# Replacements in a nanobody modelled against a Eubacteriales tail assembly chaperone

The starting design was a 122-residue nanobody (VHH) that sat on a largely helical, acidic surface of a tail assembly chaperone from Eubacteriales. All structures and outcomes described here were computational predictions, and none was tested experimentally.

Target sequence: MDKKLLDALAAKAEQRKADKTKAKQFEVGGQKLDFVKLGHTAQLDAYEAFLAAREQPSQMLDVGAQLIYDCCPALQDPELHTALGVTDPYDVIWVLMDVREVNELAASLFAWLGLIAGDEDEDPAKN

Starting design: EVQLVESGGGLVQPGGSLRLSCAASGFTFSNYVMSWVRQAPGKGLEWIGEIFLHGYTKYNPSLKSLVTISRDNSKNTLYLQMNSLRAEDTATYYCTARPARQRSGPRGMQYWGQGTTVTVSS

Here is the predicted structure of the unmutated complex.
């Protein structure tokens, strides 16, 4: 095996490993929060939910809200849920965001996660 | 006819462990997001968590360290493992199901079991 080829493939594998852990900030309720990418199994399940809901606008909003919650550890903090008086964890999204905000951020997250055709020149932080 | 039948409830001492099962029939189990919801006496519904078609799990953050949800699609069975049980975990535990397009949480559930009662008492 060509050592140059081996080294190139090994470097690519390390780059992909590092990229998987990279956080990105998006705005929720006027605050910039860290978002993390889903693991492989979670991405498969998110893609399945997207496909099932894509022809149903109200269901797409719910799928989007769930994606925002799942990718944002700060929103999953039980102290936040208690402070906001929510008993269903996913209601935290609708306390903090309106329909337009959820729709815009979810679209950015789907593209960032590679679940729809990505637009690399879109700025997800402007949602 | 769709049926979700919970079992494994009963009396358990504080600090103990319990495994609940839910047998499903009448629908394509492997196509549904399965979840557990509980209701303590005199209280509202509390979402415990869910498991997706491919095995991704989500939990109520307040309960995450106490519970583990698993599924066996070949047996059409959902499981809830509970550890370090406390008196406040006394409740009726419901097996529930939703399609992936519906929201998480009790308001999105399409099918409900009758529930199994867990009592944590000395």
């Amino acid at each position: 095996m060509d050592k140059k080829l081996l080294d190139a493939l090994a470097a690519k594998a390390e780059q992909r490993k590092a990229d998987k852990t990279k956080a990105k900030q998006f705005e929720v309720g006027g605050q910039k929060l860290d978002f993390v990418k889903l693991g492989h199994t979670a991405q498969l399940d998110a893609y399945e939910a997207f496909l099932a809901a894509r022809e149903q606008p109200s269901q797409m909003l719910d799928v989007g809200a769930q994606l925002i919650y799942d990718c944002c550890p700060a929103l999953q903090d039980p102290e936040l849920h208690t402070a906001l008086g929510v008993t269903d964890p996913y209601d935290v999204i609708w306390v903090l965001m309106d329909v337009r905000e959820v729709n815009e951020l979810a679209a950015s997250l789907f593209a960032w996660l590679g679940l729809i055709a990505g637009d690399e020149d879109e700025d997800p932080a402007k949602n | 006819e769709v049926q979700l039948v919970e079992s494994g409830g009963g009396l358990v001492q504080p600090g103990g462990s319990l495994r609940l099962s839910c047998a499903a029939s009448g629908f394509t189990f492997s196509n549904y997001v399965m979840s557990w919801v509980r209701q303590a006496p005199g209280k509202g519904l509390e979402w415990i968590g869910e498991i997706f078609l491919h095995g991704y799990t989500k939990y109520n953050p307040s309960l995450k360290s106490l519970v583990t949800i698993s599924r066996d699609n070949s047996k059409n069975t959902l499981y809830l493992q509970m550890n370090s049980l406390r008196a406040e975990d006394t409740a009726t535990y419901y097996c529930t199901a939703r399609p992936a397009r519906q929201r998480s949480g009790p308001r999105g559930m399409q099918y409900w079991g009758q529930g199994t009662t867990v009592t944590v008492s000395s």

Residues were numbered sequentially along each chain, not by an antibody scheme. The nanobody's CDR2 loop lay against the target helix bearing Asp45 and reached target Asp70. CDR3 spanned the target from Ala49 to Asp88 and Asp91. In the framework, Trp47 rested on target Pro89 and Tyr90, and Pro61 on target Gln76, Pro78, His81 and Pro89. Each mutant carried one nanobody replacement and was compared with its parent, the best design up to that point.

(1) Phe52Ala removed a CDR2 aromatic ring that lay against target Asp45. The replacement was predicted to be highly favorable for binding and was carried forward. Alanine still touched Asp45, so the contacts alone did not explain the gain. The ring may have crowded the carboxylate or shielded it from water without offering a hydrogen bond.

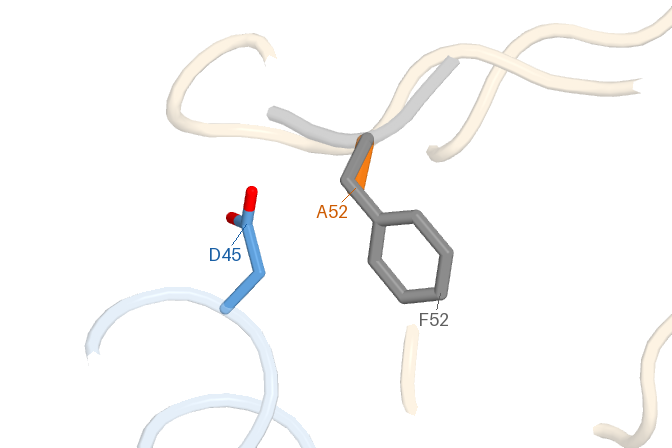
Phe52Ala beside target Asp45, with the old side chain in gray, the new one in orange and the target in blue. Only one of the repeated predictions is pictured each time, with dashes for its possible hydrogen bonds; the description keeps to bonds found in a majority of the models.

(2) His54Tyr altered a CDR2 residue that touched target Leu44 and Asp45 and hydrogen-bonded to the latter through the backbone. In silico, the mutant's affinity was on par with that of the parent, which was retained. Tyrosine preserved these contacts, suggesting that either ring would serve. Elsewhere, nanobody Asn60 met target Pro89, and nanobody Tyr56 no longer packed against Asp45.

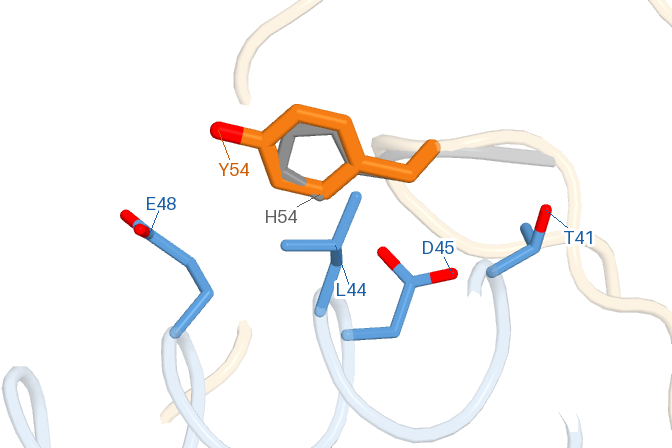
His54Tyr with target Thr41, Leu44, Asp45 and Glu48.

(3) Pro106Leu replaced a CDR3 proline that only grazed target Asp88, a loop residue. The prediction was for better binding, and this mutant became the parent. Leucine packed against Asp88 and formed a backbone hydrogen bond with it, plausibly because it has the amide hydrogen that proline lacks. Nanobody Arg103 also reached target Tyr90 and nanobody Arg107 formed a salt bridge with target Asp62, while nanobody Ala100 left target Ala49.

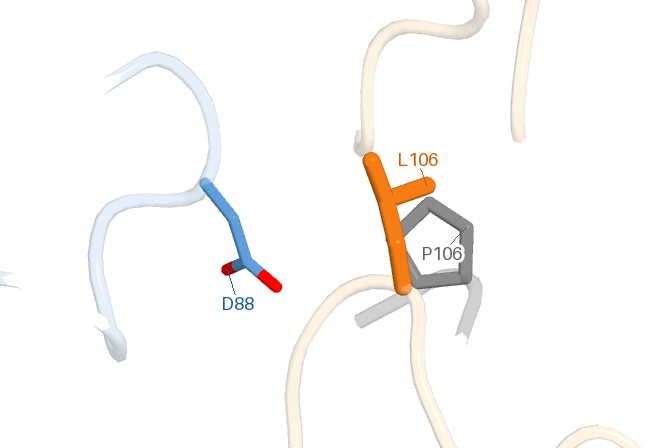
Pro106Leu with target Asp88.

(4) Ser104His changed a CDR3 serine that made backbone and side-chain hydrogen bonds to target Gln66 and rested on target Tyr90. It was computed to be strongly unfavorable for binding and was not kept. The mutant could not be placed reliably on the target, so its contacts were unknown. An imidazole was probably too large for the space the serine occupied.

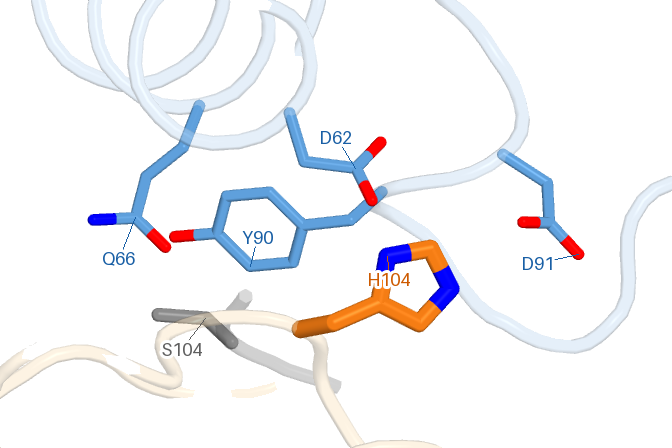
Ser104His overlaid on the parent's pose, with target Asp62, Gln66, Tyr90 and Asp91.

(5) His54Arg introduced a positive charge where histidine now touched target Leu44, Asp45 and Glu48. Modelled affinity roughly matched that of the parent, which stayed in place. Arginine formed salt bridges with both acidic residues, but the backbone hydrogen bonds from nanobody residues 53 to 56 to Asp45 disappeared. The gains and losses may have cancelled.

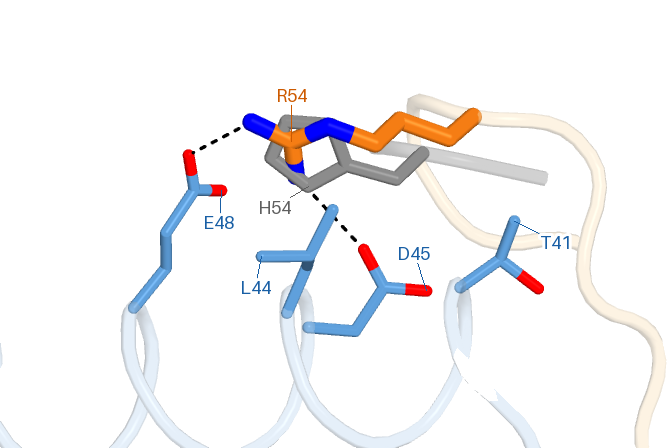
His54Arg with target Thr41, Leu44, Asp45 and Glu48.

(6) Leu53His replaced a CDR2 leucine that lay against target Glu48 and made a backbone hydrogen bond to target Asp45. The prediction showed no clear difference, and leucine was retained. The new histidine hydrogen-bonded to Glu48, a gain apparently offset by losses nearby. Nanobody residues 53 and 54 gave up their backbone bonds to Asp45, nanobody Ala52 no longer touched that residue, and nanobody His54 left target Leu44.

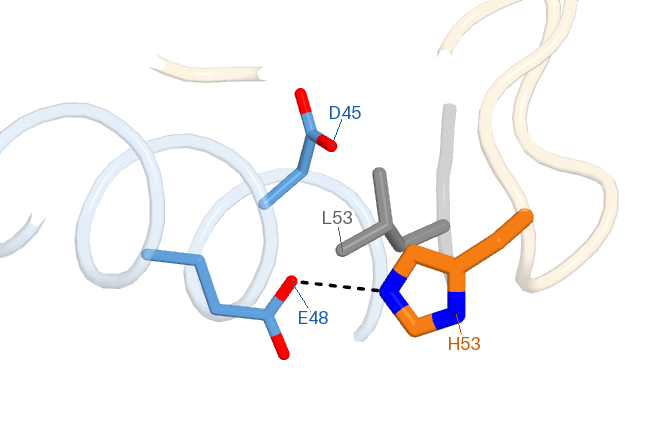
Leu53His with target Asp45 and Glu48.

(7) Leu106Lys put a charged side chain at the CDR3 position that packed against target Asp88 and bonded to it through the backbone. This was predicted to be very unfavorable for binding, and leucine stayed. No dependable model of the complex emerged, leaving the cause unclear. Lysine also has an amide hydrogen, so that feature seemed insufficient by itself, even with a charge complementary to Asp88.

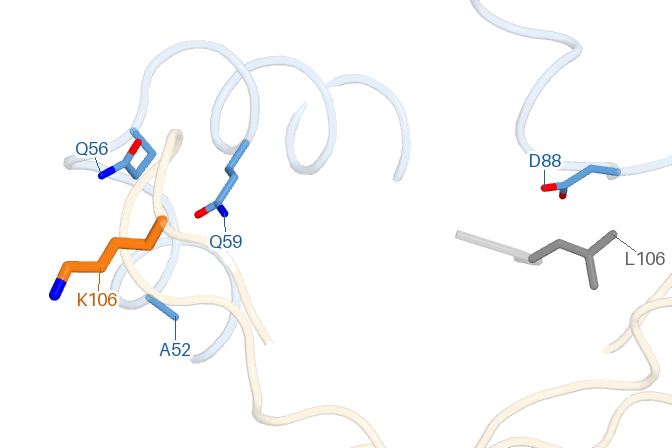
Leu106Lys overlaid on the parent's pose, with target Ala52, Gln56, Gln59 and Asp88.

(8) Tyr56Ser shortened a CDR2 residue that covered target Thr41, Ala42 and Asp45 and made a backbone hydrogen bond to Asp45. In silico, affinity improved over the parent, and the replacement was carried forward. Serine kept the backbone bond and the contacts with Thr41 and Ala42, and added a side-chain hydrogen bond to Asp45. This short-reach hydroxyl probably outweighed the loss of nanobody Gly55's backbone bond to Asp45 and of nanobody Lys58's packing against target Tyr90.

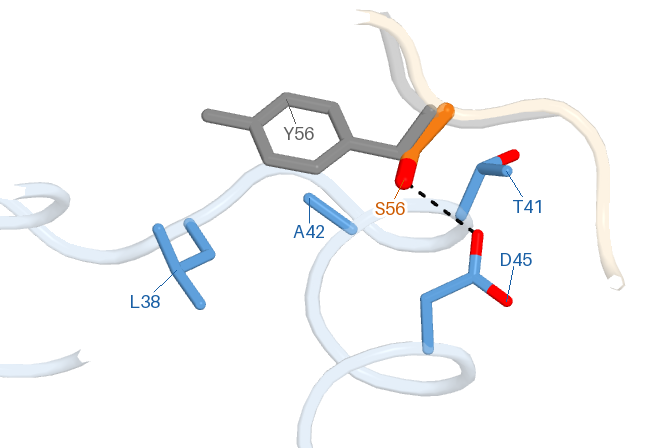
Tyr56Ser with target Leu38, Thr41, Ala42 and Asp45.

(9) His54Tyr was made again in the new parent, where histidine had added a hydrogen bond to target Glu48 to its earlier contacts. The replacement was predicted to be neutral for binding and was not adopted. Tyrosine lost Glu48 but still touched target Leu44 and Asp45 and kept the backbone bond, which suggested that the Glu48 bond contributed little.

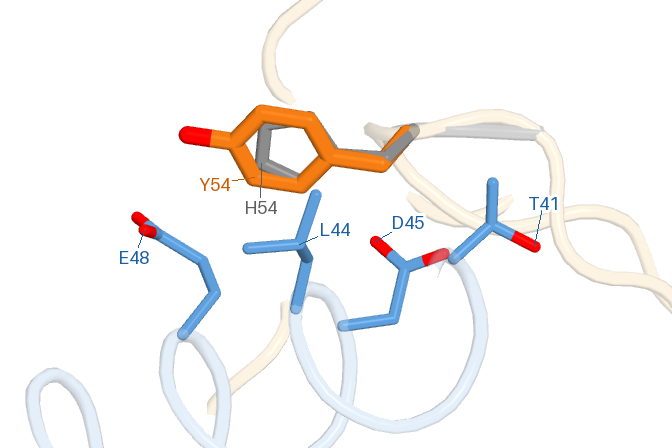
His54Tyr in the Ser56 parent, with target Thr41, Leu44, Asp45 and Glu48.

(10) Arg101Gly removed a CDR3 side chain that lay across target Ala52, Ala53 and Gln59. Computed affinity was comparable to the parent's, and arginine was kept. Glycine made only glancing contact with this patch. The arginine had formed no salt bridge there, and its packing apparently added little.

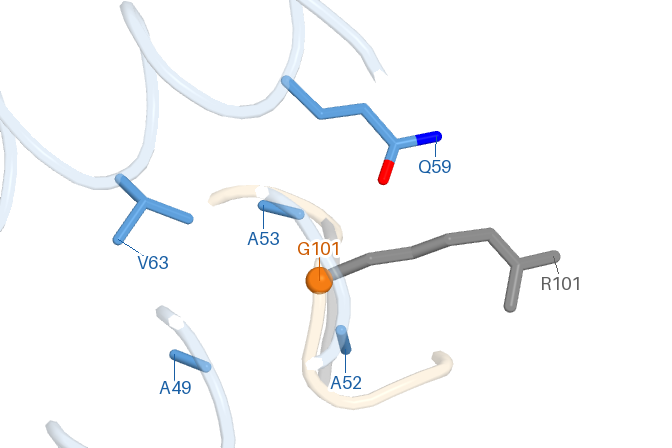
Arg101Gly with target Ala49, Ala52, Ala53, Gln59 and Val63.

(11) Gly105Tyr added a ring at a CDR3 position that only brushed target Asp88 and Tyr90. The prediction was for much worse binding, and the parent stood. Tyrosine packed against target Asp88, Pro89 and Tyr90, and nanobody Lys58 gained a hydrogen bond to Tyr90. However, framework Trp47 lost both Pro89 and Tyr90, and framework Pro61 lost target Gln76. The ring appeared to make its contacts at the framework's expense.

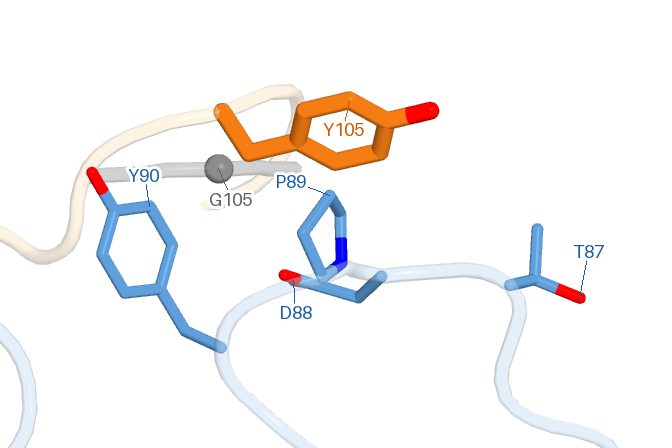
Gly105Tyr with target Thr87, Asp88, Pro89 and Tyr90.

(12) Arg103Gln neutralized a CDR3 residue that formed salt bridges with target Asp88 and Asp91 and touched target Asp62 and Tyr90. It was modelled as unfavorable for binding and was set aside. Of these contacts, glutamine kept only Asp62, so lost charge pairing was the likely cause. Elsewhere, nanobody Asn60 reached target Pro89, and nanobody His54 lost its hydrogen bond to target Glu48.

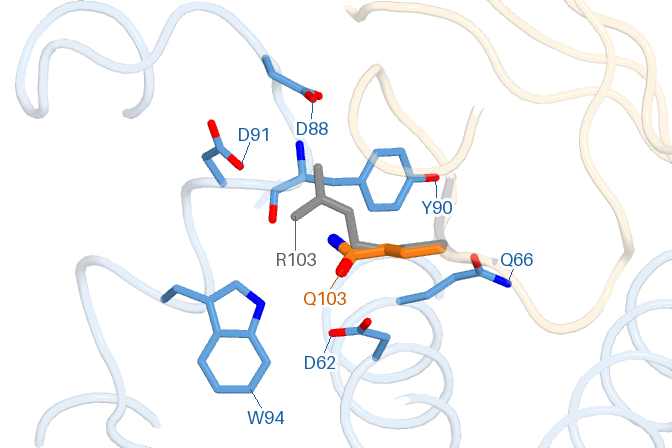
Arg103Gln with target Asp62, Gln66, Asp88, Tyr90, Asp91 and Trp94.

(13) Arg98Leu replaced an arginine near the base of CDR3 that scarcely reached target Gln66. In silico, affinity declined sharply relative to the parent, which was retained. Leucine made no persistent target contact. Nanobody Arg101 left target Ala53, nanobody Arg103 left target Tyr90, and the His54 bond to target Glu48 was lost, although nanobody Asn60 and Ser104 gained packing. These shifts did not readily explain so large a decline. The arginine may have supported the loop's shape or complemented the acidic surface from a distance.

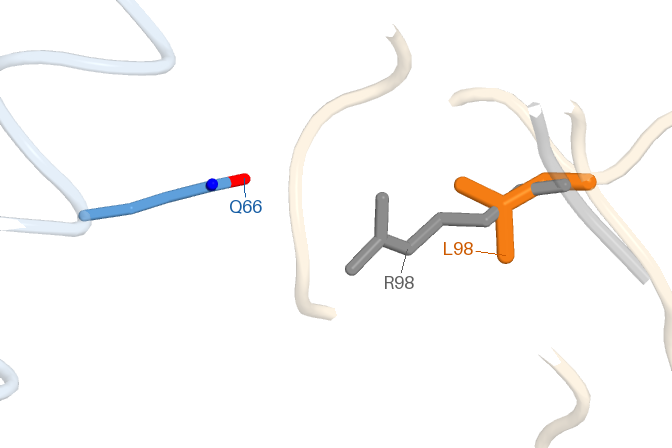
Arg98Leu with target Gln66.

(14) Lys58Phe exchanged the CDR2 lysine that formed a salt bridge with target Asp70 for an aromatic residue. Binding was predicted to be worse, and lysine was kept. Phenylalanine still touched Asp70 but could not pair with its charge, which probably accounted for the decline. The bond from nanobody His54 to target Glu48 was also absent.

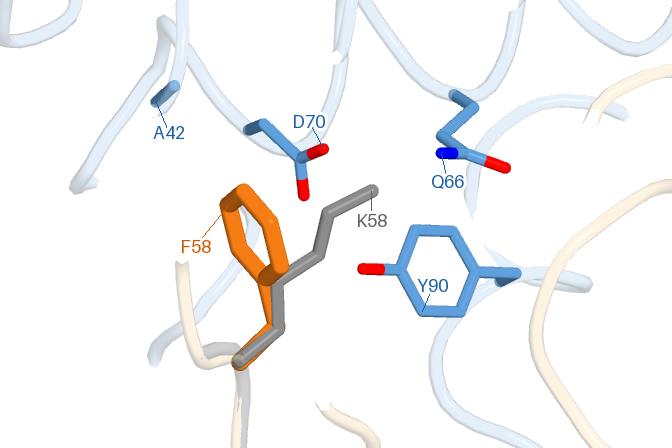
Lys58Phe with target Ala42, Gln66, Asp70 and Tyr90.

(15) Gly55His added a side chain at a CDR2 position in marginal contact with target Thr41 and Asp45. It was computed to be neutral for binding, and the parent was unchanged. Histidine only skimmed Asp45, suggesting that there was room for it but no useful partner.

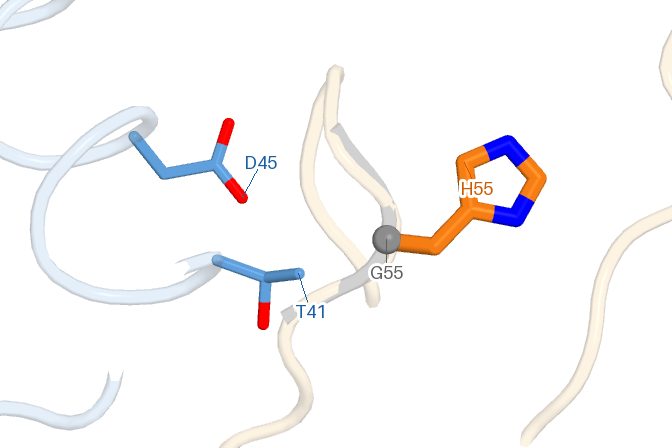
Gly55His with target Thr41 and Asp45.

(16) Gly105Gln placed a flexible, polar side chain at the CDR3 glycine bordering target Asp88 and Tyr90. Predicted affinity fell far below the parent's, and glycine was retained. Glutamine touched both residues and hydrogen-bonded to Asp88, but nanobody Leu106 lost its packing and backbone bond there, and nanobody His54 lost its bond to target Glu48. As with tyrosine, a side chain at this position seemed to displace more valuable contacts.

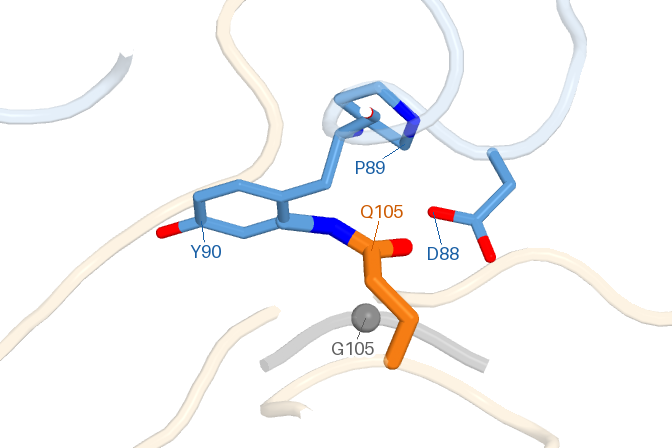
Gly105Gln with target Asp88, Pro89 and Tyr90.

(17) Ser56Met replaced the CDR2 serine that touched target Thr41 and Ala42 and hydrogen-bonded to target Asp45. The prediction was for weaker binding, so serine remained. Methionine packed against Ala42 and Asp45 and kept the backbone bond, but the Thr41 contact and the side-chain bond were lost, as was nanobody His54's bond to target Glu48. That serine outranked both methionine and tyrosine pointed to a preference for a small hydrogen-bond donor.

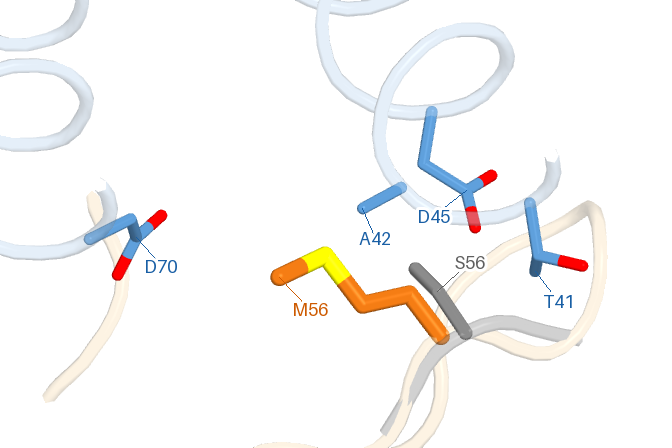
Ser56Met with target Thr41, Ala42, Asp45 and Asp70.

The highest-ranked design combined Phe52Ala, Pro106Leu and Tyr56Ser. It was predicted to bind far better than the starting design, and its interface was modelled with confidence.

Final design: EVQLVESGGGLVQPGGSLRLSCAASGFTFSNYVMSWVRQAPGKGLEWIGEIALHGSTKYNPSLKSLVTISRDNSKNTLYLQMNSLRAEDTATYYCTARPARQRSGLRGMQYWGQGTTVTVSS

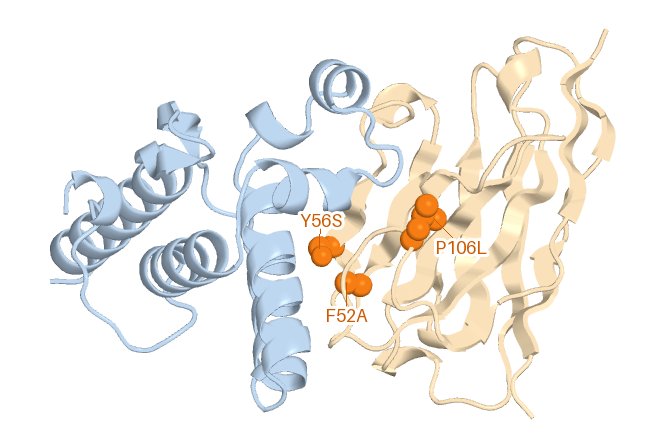
The final complex, with the target in pale blue, the nanobody in pale orange and the side chains that differ from the start as orange spheres.

Overall, the predictions favored a binder that met this target's carboxylates with close hydrogen bonds and well-placed positive charges. Around target Asp45, they favored a compact CDR2, with alanine at 52, serine at 56 and backbone bonds from residues 53, 54 and 56. Nanobody Lys58 supplied the charge for target Asp70, and nanobody Arg103 for target Asp88 and Asp91. CDR3 fared best with a small polar Ser104 against target Gln66, glycine at 105, leucine at 106 beside target Asp88, and arginine at 98 despite its slight contact. Framework Trp47 and Pro61 completed the interface around target Pro89, although neither was varied, while nanobody positions 53, 54, 55 and 101 tolerated the replacements tried without benefit. The predictions disfavored bulk at 52, 56, 104 and 105, loss of the basic residues at 58, 98 and 103, and lysine at 106. They gave no advantage to new contacts that cost the backbone bonds to target Asp88 or the framework's hold on target Pro89 and Tyr90.